Biochemist: The target is a DUF2812 domain-containing protein from Bacillaceae: MIERKKIRKWFWAWDDQKEEVWLQKMAQEGWILEDYRWFKYTFKAATPSKMVYRLDHQMGFPDRSYFDLFDMDGWHLVSSFGGWYYFCKEDDGTDKLEIFTDVQSRAAKYIRLSNYLLFVLAMYGLSLWPSVLMSSNGLPIWAEGSIAAPITILSIFGIYMLRRKAKKLKELVI

The starting design is an 82-residue minibinder: MSPLFRALLASFRRAYEAVAEASAGEGLSDAKIAFLASGILLLALLAGMDFYSPEDERLLRAYKREVDKANPEFRSPDDADN

Predicted starting complex, target first:
């Protein structure tokens, strides 16, 4: 009989480092991530360990070479959901030798995500005008605007946070 | 077309089709469906989610099983042989 623990927790796309730290803390307390779906983390009881977690995002389904790159670098795929891939490996001191590469890879992830948000935000804005004009069913323009405004503001904030994180990481590499 | 842009368009297409199916019989214009789909995709991306088909999920789980077999130290305790 293996003891399992389920925790509901929410992280934004720019909070990946906070999520990584939290997962590492759970592993030190004897709880290894087994699965993540729909904001619910399932952990299995295990020997307390120092695990390093790395979260990466890929739009769509990546080909096998993406996973092979992480496997060659010693990362094990734990779970995946919603284009996020959860990798772990045991902390044995090699992390210091890989810090430079990890920083560059992490910065690239933030730029990539911000570019996805920019492109979808552009599609969102471009579709708003025809949506209002072709809507014979007559939602007032302020009703559609009141839905669109919070989503737009949050998207701009997300783009800003992701690009700010990427900029800070690039400054560390210089 | 870059693989990243193709993946983005595929995700948008899945969101568009999901909204179109969910709103069947409502008489929504194509533009309204696109507006709702892009909004849902924005929220998904902000929350760290994307749209996968059930077949993509199956393929990913098959890959994970292969990786777990190659790395027994990371296998689930349920899968460990004694």
């Amino acid at each position: 009989m293996i003891e399992r623990k389920k925790i509901r927790k929410w992280f934004w796309a720019w909070d990946d480092q906070k999520e990584e730290v939290w997962l590492q803390k759970m592993a030190q307390e004897g709880w290894i991530l087994e699965d993540y779906r729909w904001f619910k983390y399932t952990f299995k009881a295990a020997t307390p360990s120092k695990m390093v977690y790395r979260l990466d995002h890929q739009m769509g389904f990546p080909d096998r070479s993406y996973f092979d790159l992480f496997d060659m670098d010693g990362w094990h795929l734990v779970s995946s959901f919603g284009g996020w891939y959860y990798f772990c490996k045991e902390d044995d001191g090699t992390d210091k030798l890989e810090i430079f590469t990890d920083v560059q890879s992490r910065a690239a992830k933030y730029i990539r995500l911000s570019n996805y948000l920019l492109f979808v935000l552009a599609m969102y804005g471009l579709s708003l005008w025809p949506s209002v004009l072709m809507s014979s069913n007559g939602l007032p323009i302020w009703a559609e605007g009141s839905i669109a405004a919070p989503i737009t503001i949050l998207s701009i904030f997300g783009i800003y946070m992701l690009r700010r994180k990427a900029k800070k990481l690039k400054e560390l590499v210089i | 077309m870059s693989p990243l842009f193709r993946a983005l368009l595929a995700s948008f297409r899945r969101a568009y089709e999901a909204v179109a199916e969910a709103s069947a019989g409502e008489g929504l214009s194509d533009a309204k469906i696109a507006f709702l789909a892009s909004g849902i995709l924005l929220l998904a991306l902000l929350a760290g989610m994307d749209f996968y088909s059930p077949e993509d999920e199956r393929l990913l789980r098959a890959y994970k099983r292969e990786v777990d077999k190659a790395n027994p130290e990371f296998r689930s305790p349920d899968d460990a042989d004694n």

Where do they meet?

Structural biologist: The binder's first two helices lie against a largely hydrophobic, helical surface that includes target Phe119, Val120, Tyr124 and Ile151. Its third helix meets target Phe61, Phe67 and the strand around Leu77 to Ser80. All structures and outcomes here are computed predictions about the interface, not measurements.

Biochemist: With the start as the running best, is the design with phenylalanine in place of Lys64 and glutamine in place of Asp68 an improvement?

Structural biologist: No, it's predicted to be on par. In helix 3, the ring keeps lysine's contacts with target Leu77 and Val78 and adds Ser79, while Gln68 gives up a marginal touch on target Leu77. Lysine's hydrocarbon stem may already supply enough packing. Neither edit stays.

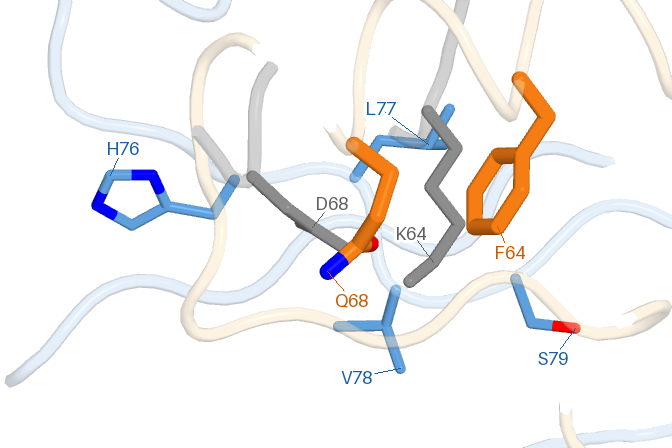
Phenylalanine in place of Lys64 and glutamine in place of Asp68, near target Leu77, Val78 and Ser79, with old side chains gray, new ones orange and target residues blue. These views use one predicted model apiece and draw its polar contacts as dashes; the text goes by what most predictions agree on, which may be fewer bonds.

Biochemist: Is glutamine in place of Phe35, with glutamate in place of Leu41, an upgrade or a downgrade?

Structural biologist: A large predicted downgrade, so both are dropped. In helix 2, Phe35 nestles among target Tyr124, Ser127, Leu128, Ser131 and Ala148, and Leu41 meets target Val120. The variant can't be placed reliably. Burying polar groups there is probably costly, though the edits' effects can't be separated.

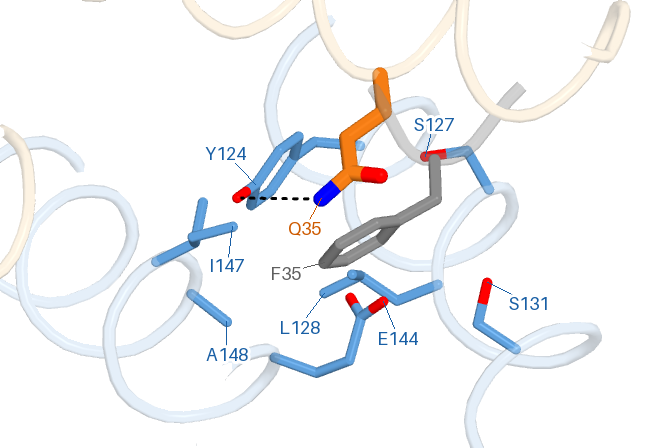
Glutamine in place of Phe35, with target Tyr124, Leu128 and Ala148.

Biochemist: Is arginine in place of Leu45 likely to harm binding?

Structural biologist: Yes, it's predicted to be very harmful. This helix 2 leucine rests against target Met59, Tyr116 and Leu117. Arginine's own contacts are uncertain, but a long, charged side chain presumably fits poorly among those greasy neighbours. Leucine stays.

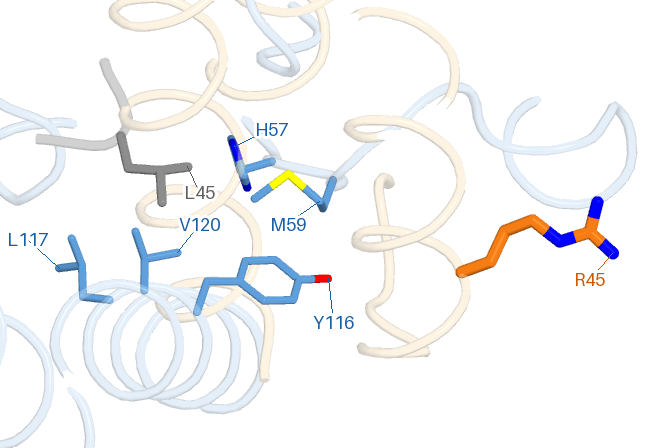
Arginine in place of Leu45, laid onto the earlier design's pose beside target Met59, Tyr116 and Leu117.

Biochemist: Would the binder bind better or worse with isoleucine in place of Ser11 and lysine in place of Tyr63?

Structural biologist: Worse, the predictions suggest. Ser11 in helix 1 only grazes target Met59 and Gly60. Tyr63 in helix 3 lies against target Arg64, Phe67 and Leu77, hydrogen bonding to Asp68 and the Phe67 backbone. Losing that ring is a plausible cause, but the variant has no dependable pose and isoleucine may contribute. Neither is kept.

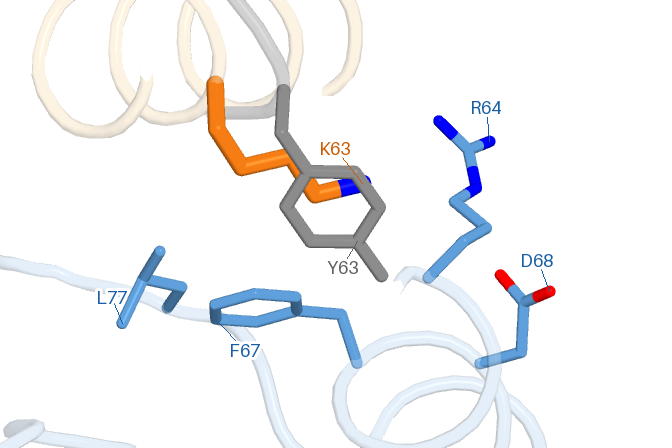
Lysine in place of Tyr63, with target Arg64, Phe67, Asp68 and Leu77.

Biochemist: What is the net effect of arginine in place of Leu46 and valine in place of Phe74?

Structural biologist: A net loss in predicted binding. Leu46 in helix 2 sits among target Trp12, Leu117, Leu154 and Ser155, while Phe74 in the tail loop meets target Met51, His76 and Cys88. The new arrangement is uncertain; either a buried charge or the missing ring could hurt. Both edits are discarded.

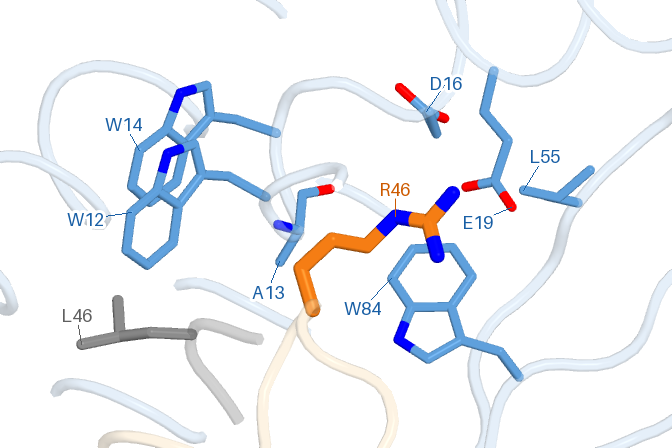
Arginine in place of Leu46, laid onto the earlier design's pose near target Trp12, Ala13 and Trp14.

Biochemist: Does threonine in place of Ser38, with arginine in place of Tyr52, improve on the running best?

Structural biologist: No, it's modelled as on par. In helix 2, Thr38 still touches target Tyr124, adding Met123 and a hydrogen bond to Ser127. In the following loop, Arg52 keeps the hydrogen bond to target Tyr85 but loses Gly60 and Gly83. Gains and losses may cancel, and the running best stands.

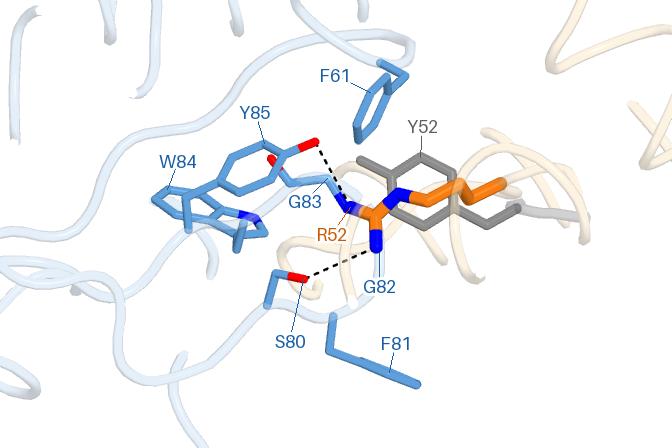
Arginine in place of Tyr52, with target Gly83 and Tyr85.

Biochemist: Tryptophan in place of Glu66 and aspartate in place of Ser76: upgrade or downgrade?

Structural biologist: Neither; a predicted sideways move. Helix 3 loses its salt bridge to target Arg64, and tryptophan finds no lasting partner. In the tail, Asp76 swaps a faint contact with target Lys44 for a salt bridge to target Arg4, but approaches the like charge of target Glu34. Neither edit carries forward.

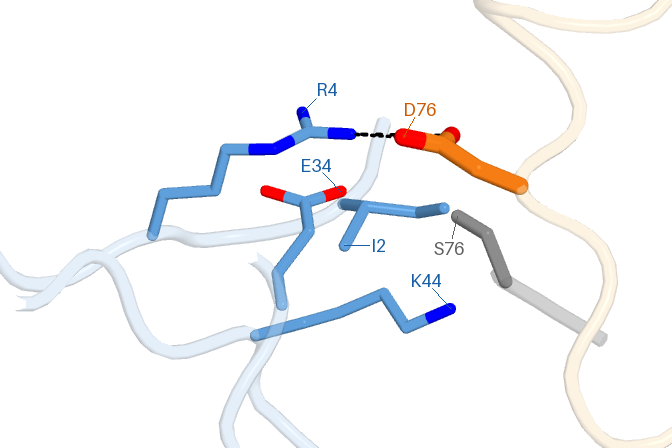
Aspartate in place of Ser76, with target Arg4, Glu34 and Lys44.

Biochemist: Is tyrosine in place of Leu60 likely to be harmful?

Structural biologist: No, it's predicted to be beneficial. This helix 3 position keeps target Phe61 and Ser80, trades Phe67 and Tyr85 for Leu77 and Ser79, and gains a hydrogen bond to the Ser80 backbone. Tyrosine probably suits the strand by offering both a ring for packing and a polar tip. This becomes the running best.

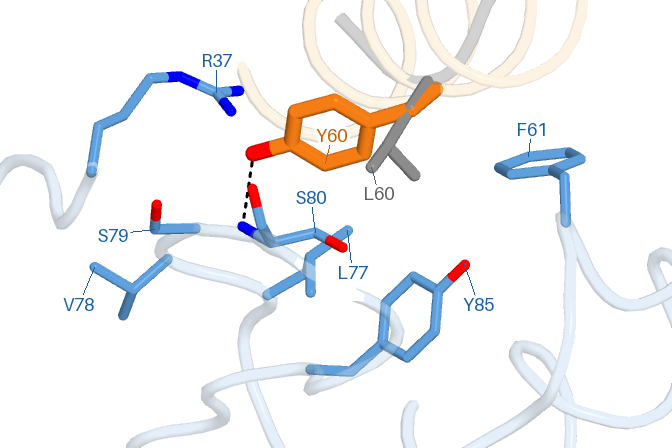
Tyrosine in place of Leu60, with target Phe61, Leu77, Ser79 and Ser80.

Biochemist: Would binding be better or worse with tyrosine in place of both Phe5 and Leu8?

Structural biologist: Better, by prediction, and both carry forward. In helix 1, position 5 keeps its contact with target Phe119. Position 8 holds target Phe119 and Val120 while shifting from Met59 and Tyr116 to Met123. Tyrosines may cover this patch while leaving their hydroxyls in water, but neither edit can take sole credit.

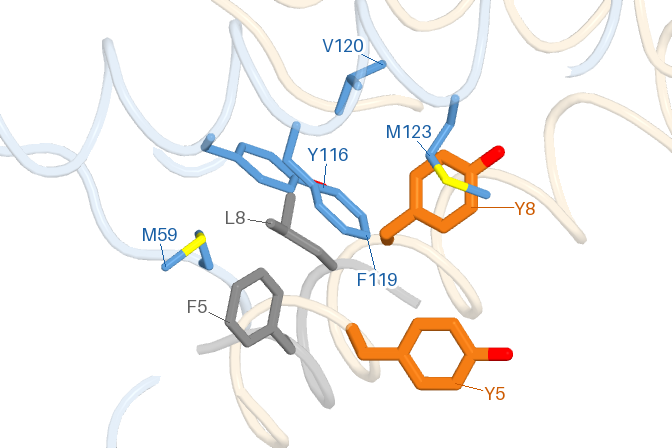
Tyrosine in place of Phe5 and of Leu8, with target Phe119, Val120 and Met123.

Biochemist: What is the net effect of phenylalanine in place of Leu4 and alanine in place of Asp79?

Structural biologist: No net effect is predicted. In helix 1, Phe4 adds target Met59 and Asn115 to leucine's partners, Tyr116 and Phe119. Tail position 79 has no stable contact either way. Touching more of the target needn't help, and neither edit stays.

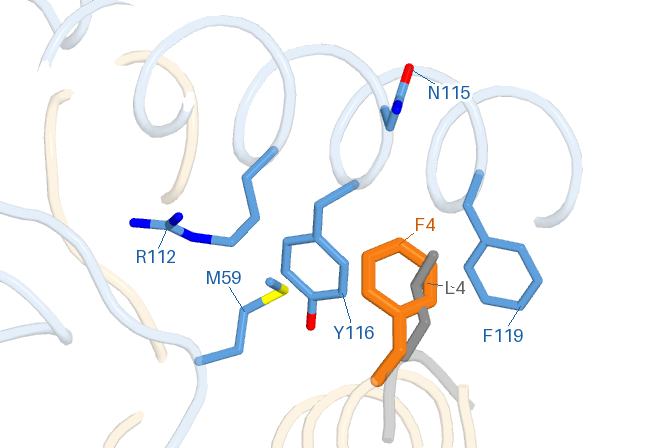
Phenylalanine in place of Leu4, with target Met59, Asn115, Tyr116 and Phe119.

Biochemist: Is leucine in place of Tyr8, with glycine in place of Tyr52, an improvement?

Structural biologist: No, it's computed to be on par. Leu8 regains target Met59 and Tyr116 and leaves Met123, which binder Phe12 picks up. Tyr52 only brushes target Phe81 in the running best, so glycine seems to sacrifice little. The running best keeps both tyrosines.

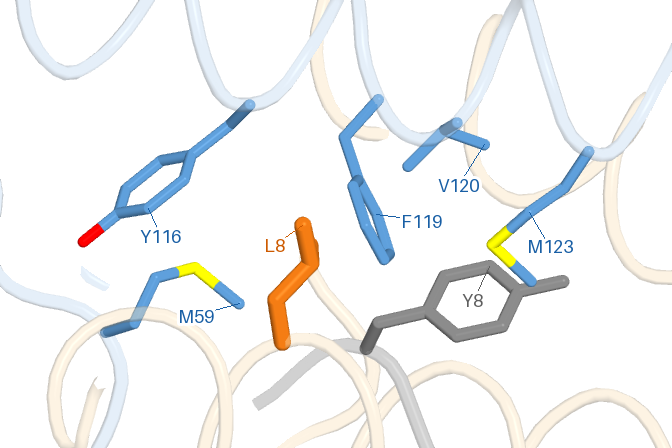
Leucine in place of Tyr8, with target Met59, Tyr116, Phe119 and Met123.

Biochemist: Is phenylalanine in place of Tyr8, with leucine in place of Glu66, an upgrade or a downgrade?

Structural biologist: A predicted downgrade, so neither is kept. Phe8 retains target Phe119, Val120 and Met123, while Leu66 loses the salt bridge to target Arg64. Yet the Trp66 design also loses that bridge and holds level, as does the Leu8 design without a hydroxyl at position 8. The contacts don't settle the cause.

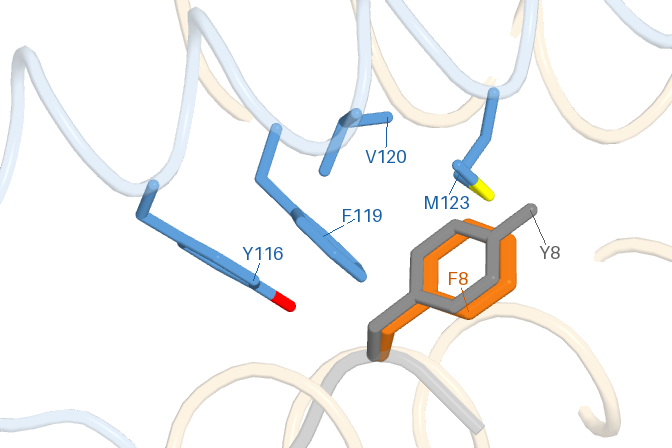
Phenylalanine in place of Tyr8, with target Phe119, Val120 and Met123.

Biochemist: Are isoleucine in place of Met49 and tryptophan in place of Phe74 likely to be harmful?

Structural biologist: No, they're expected to be neutral. Both loop positions keep their partners: target Trp38, Phe39 and Phe81 for position 49, and target Met51, His76 and Cys88 for position 74. These patches seem to tolerate similar hydrophobic side chains. The running best is unchanged.

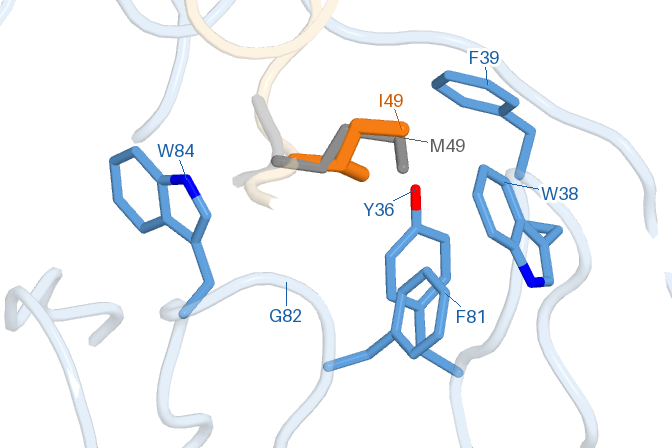
Isoleucine in place of Met49, with target Trp38, Phe39 and Phe81.

Biochemist: Would the binder bind better or worse with aspartate in place of Leu4 and lysine in place of Leu59?

Structural biologist: Better, as modelled, making this the running best. Asp4 gives up leucine's contacts with target Tyr116 and Phe119, while Lys59 in helix 3 still leans on target Phe61. Binder Tyr8 moves from target Val120 and Met123 toward Met59 and Asn115, hydrogen bonding to the Arg112 backbone. Charges may suit these positions if they are partly exposed, but the contacts don't clearly explain the gain.

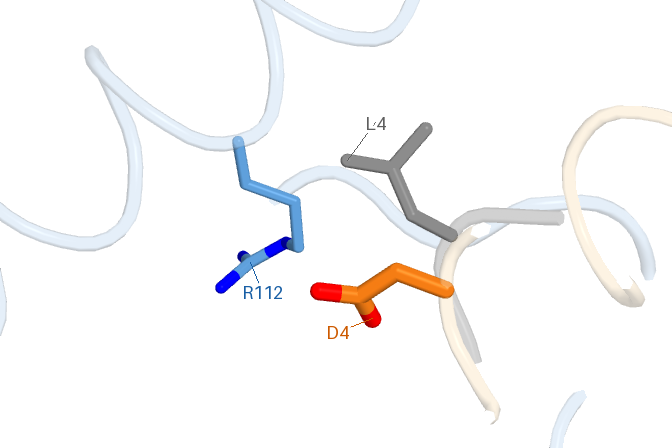
Aspartate in place of Leu4 near target Arg112, with the old binder laid onto the new pose.

Biochemist: What is the net effect on this running best of leucine in place of Tyr8 and glycine in place of Tyr52?

Structural biologist: A net gain in predicted binding, and both stay. Leu8 keeps target Met59, Tyr116 and Phe119, exchanging Asn115 and the Arg112 hydrogen bond for Val120. Binder Asp4 now hydrogen bonds to target Tyr116, which binder Tyr5 also touches. Gly52 sheds tyrosine's contacts with target Gly60, Gly82, Gly83 and Tyr85. The same pair is neutral before Asp4 and Lys59 arrive, so its value depends on context, perhaps on how helix 1 settles.

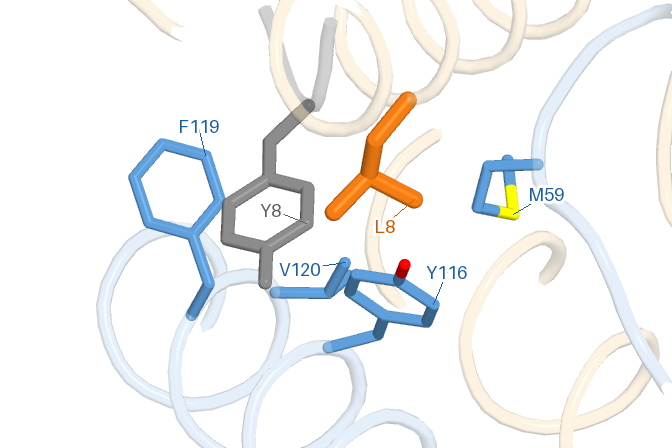
Leucine in place of Tyr8 beside target Met59, Tyr116, Phe119 and Val120, with the old binder laid onto the new pose.

Biochemist: Which design is best overall?

Structural biologist: That one: MSPDYRALLASFRRAYEAVAEASAGEGLSDAKIAFLASGILLLALLAGMDFGSPEDERKYRAYKREVDKANPEFRSPDDADN

It differs from the start by Asp4, Tyr5, Gly52, Lys59 and Tyr60. It is predicted to bind far better, with a confidently modelled interface.

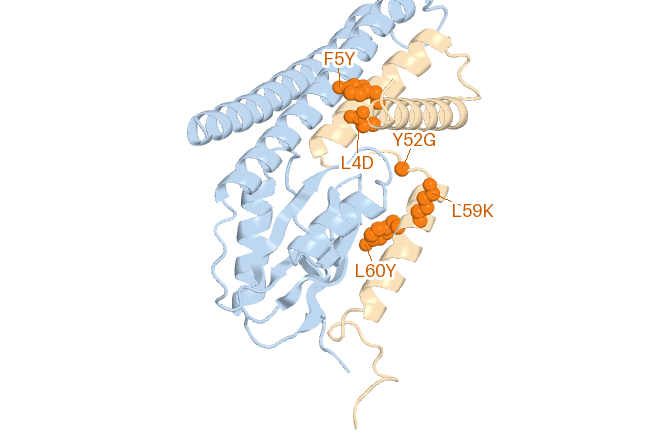
The whole final complex, with the target pale blue, the binder pale orange and side chains that differ from the start as orange spheres.

Biochemist: So what does this target want from a binder?

Structural biologist: The predictions favor a hydrophobic face on helix 2, with Phe35, Leu41, Leu42, Leu45 and Leu46 against the target's helices. On helix 3, they favor Tyr60, which hydrogen bonds to the target Ser80 backbone, and probably an aromatic residue at 63 beside target Phe67. Helix 1 does best with Tyr5 and Leu8 covering target Tyr116 and Phe119, alongside Asp4. Loop positions 49 and 74 accept the bulky hydrophobic residues tried, and position 52 can do without a side chain.

They argue against charged or strongly polar edits in helix 2's hydrophobic face, most clearly arginine at 45, the only such edit made alone. They also give no reason to add bulk just for extra contacts, as the designs with phenylalanine at 4 or 64 show.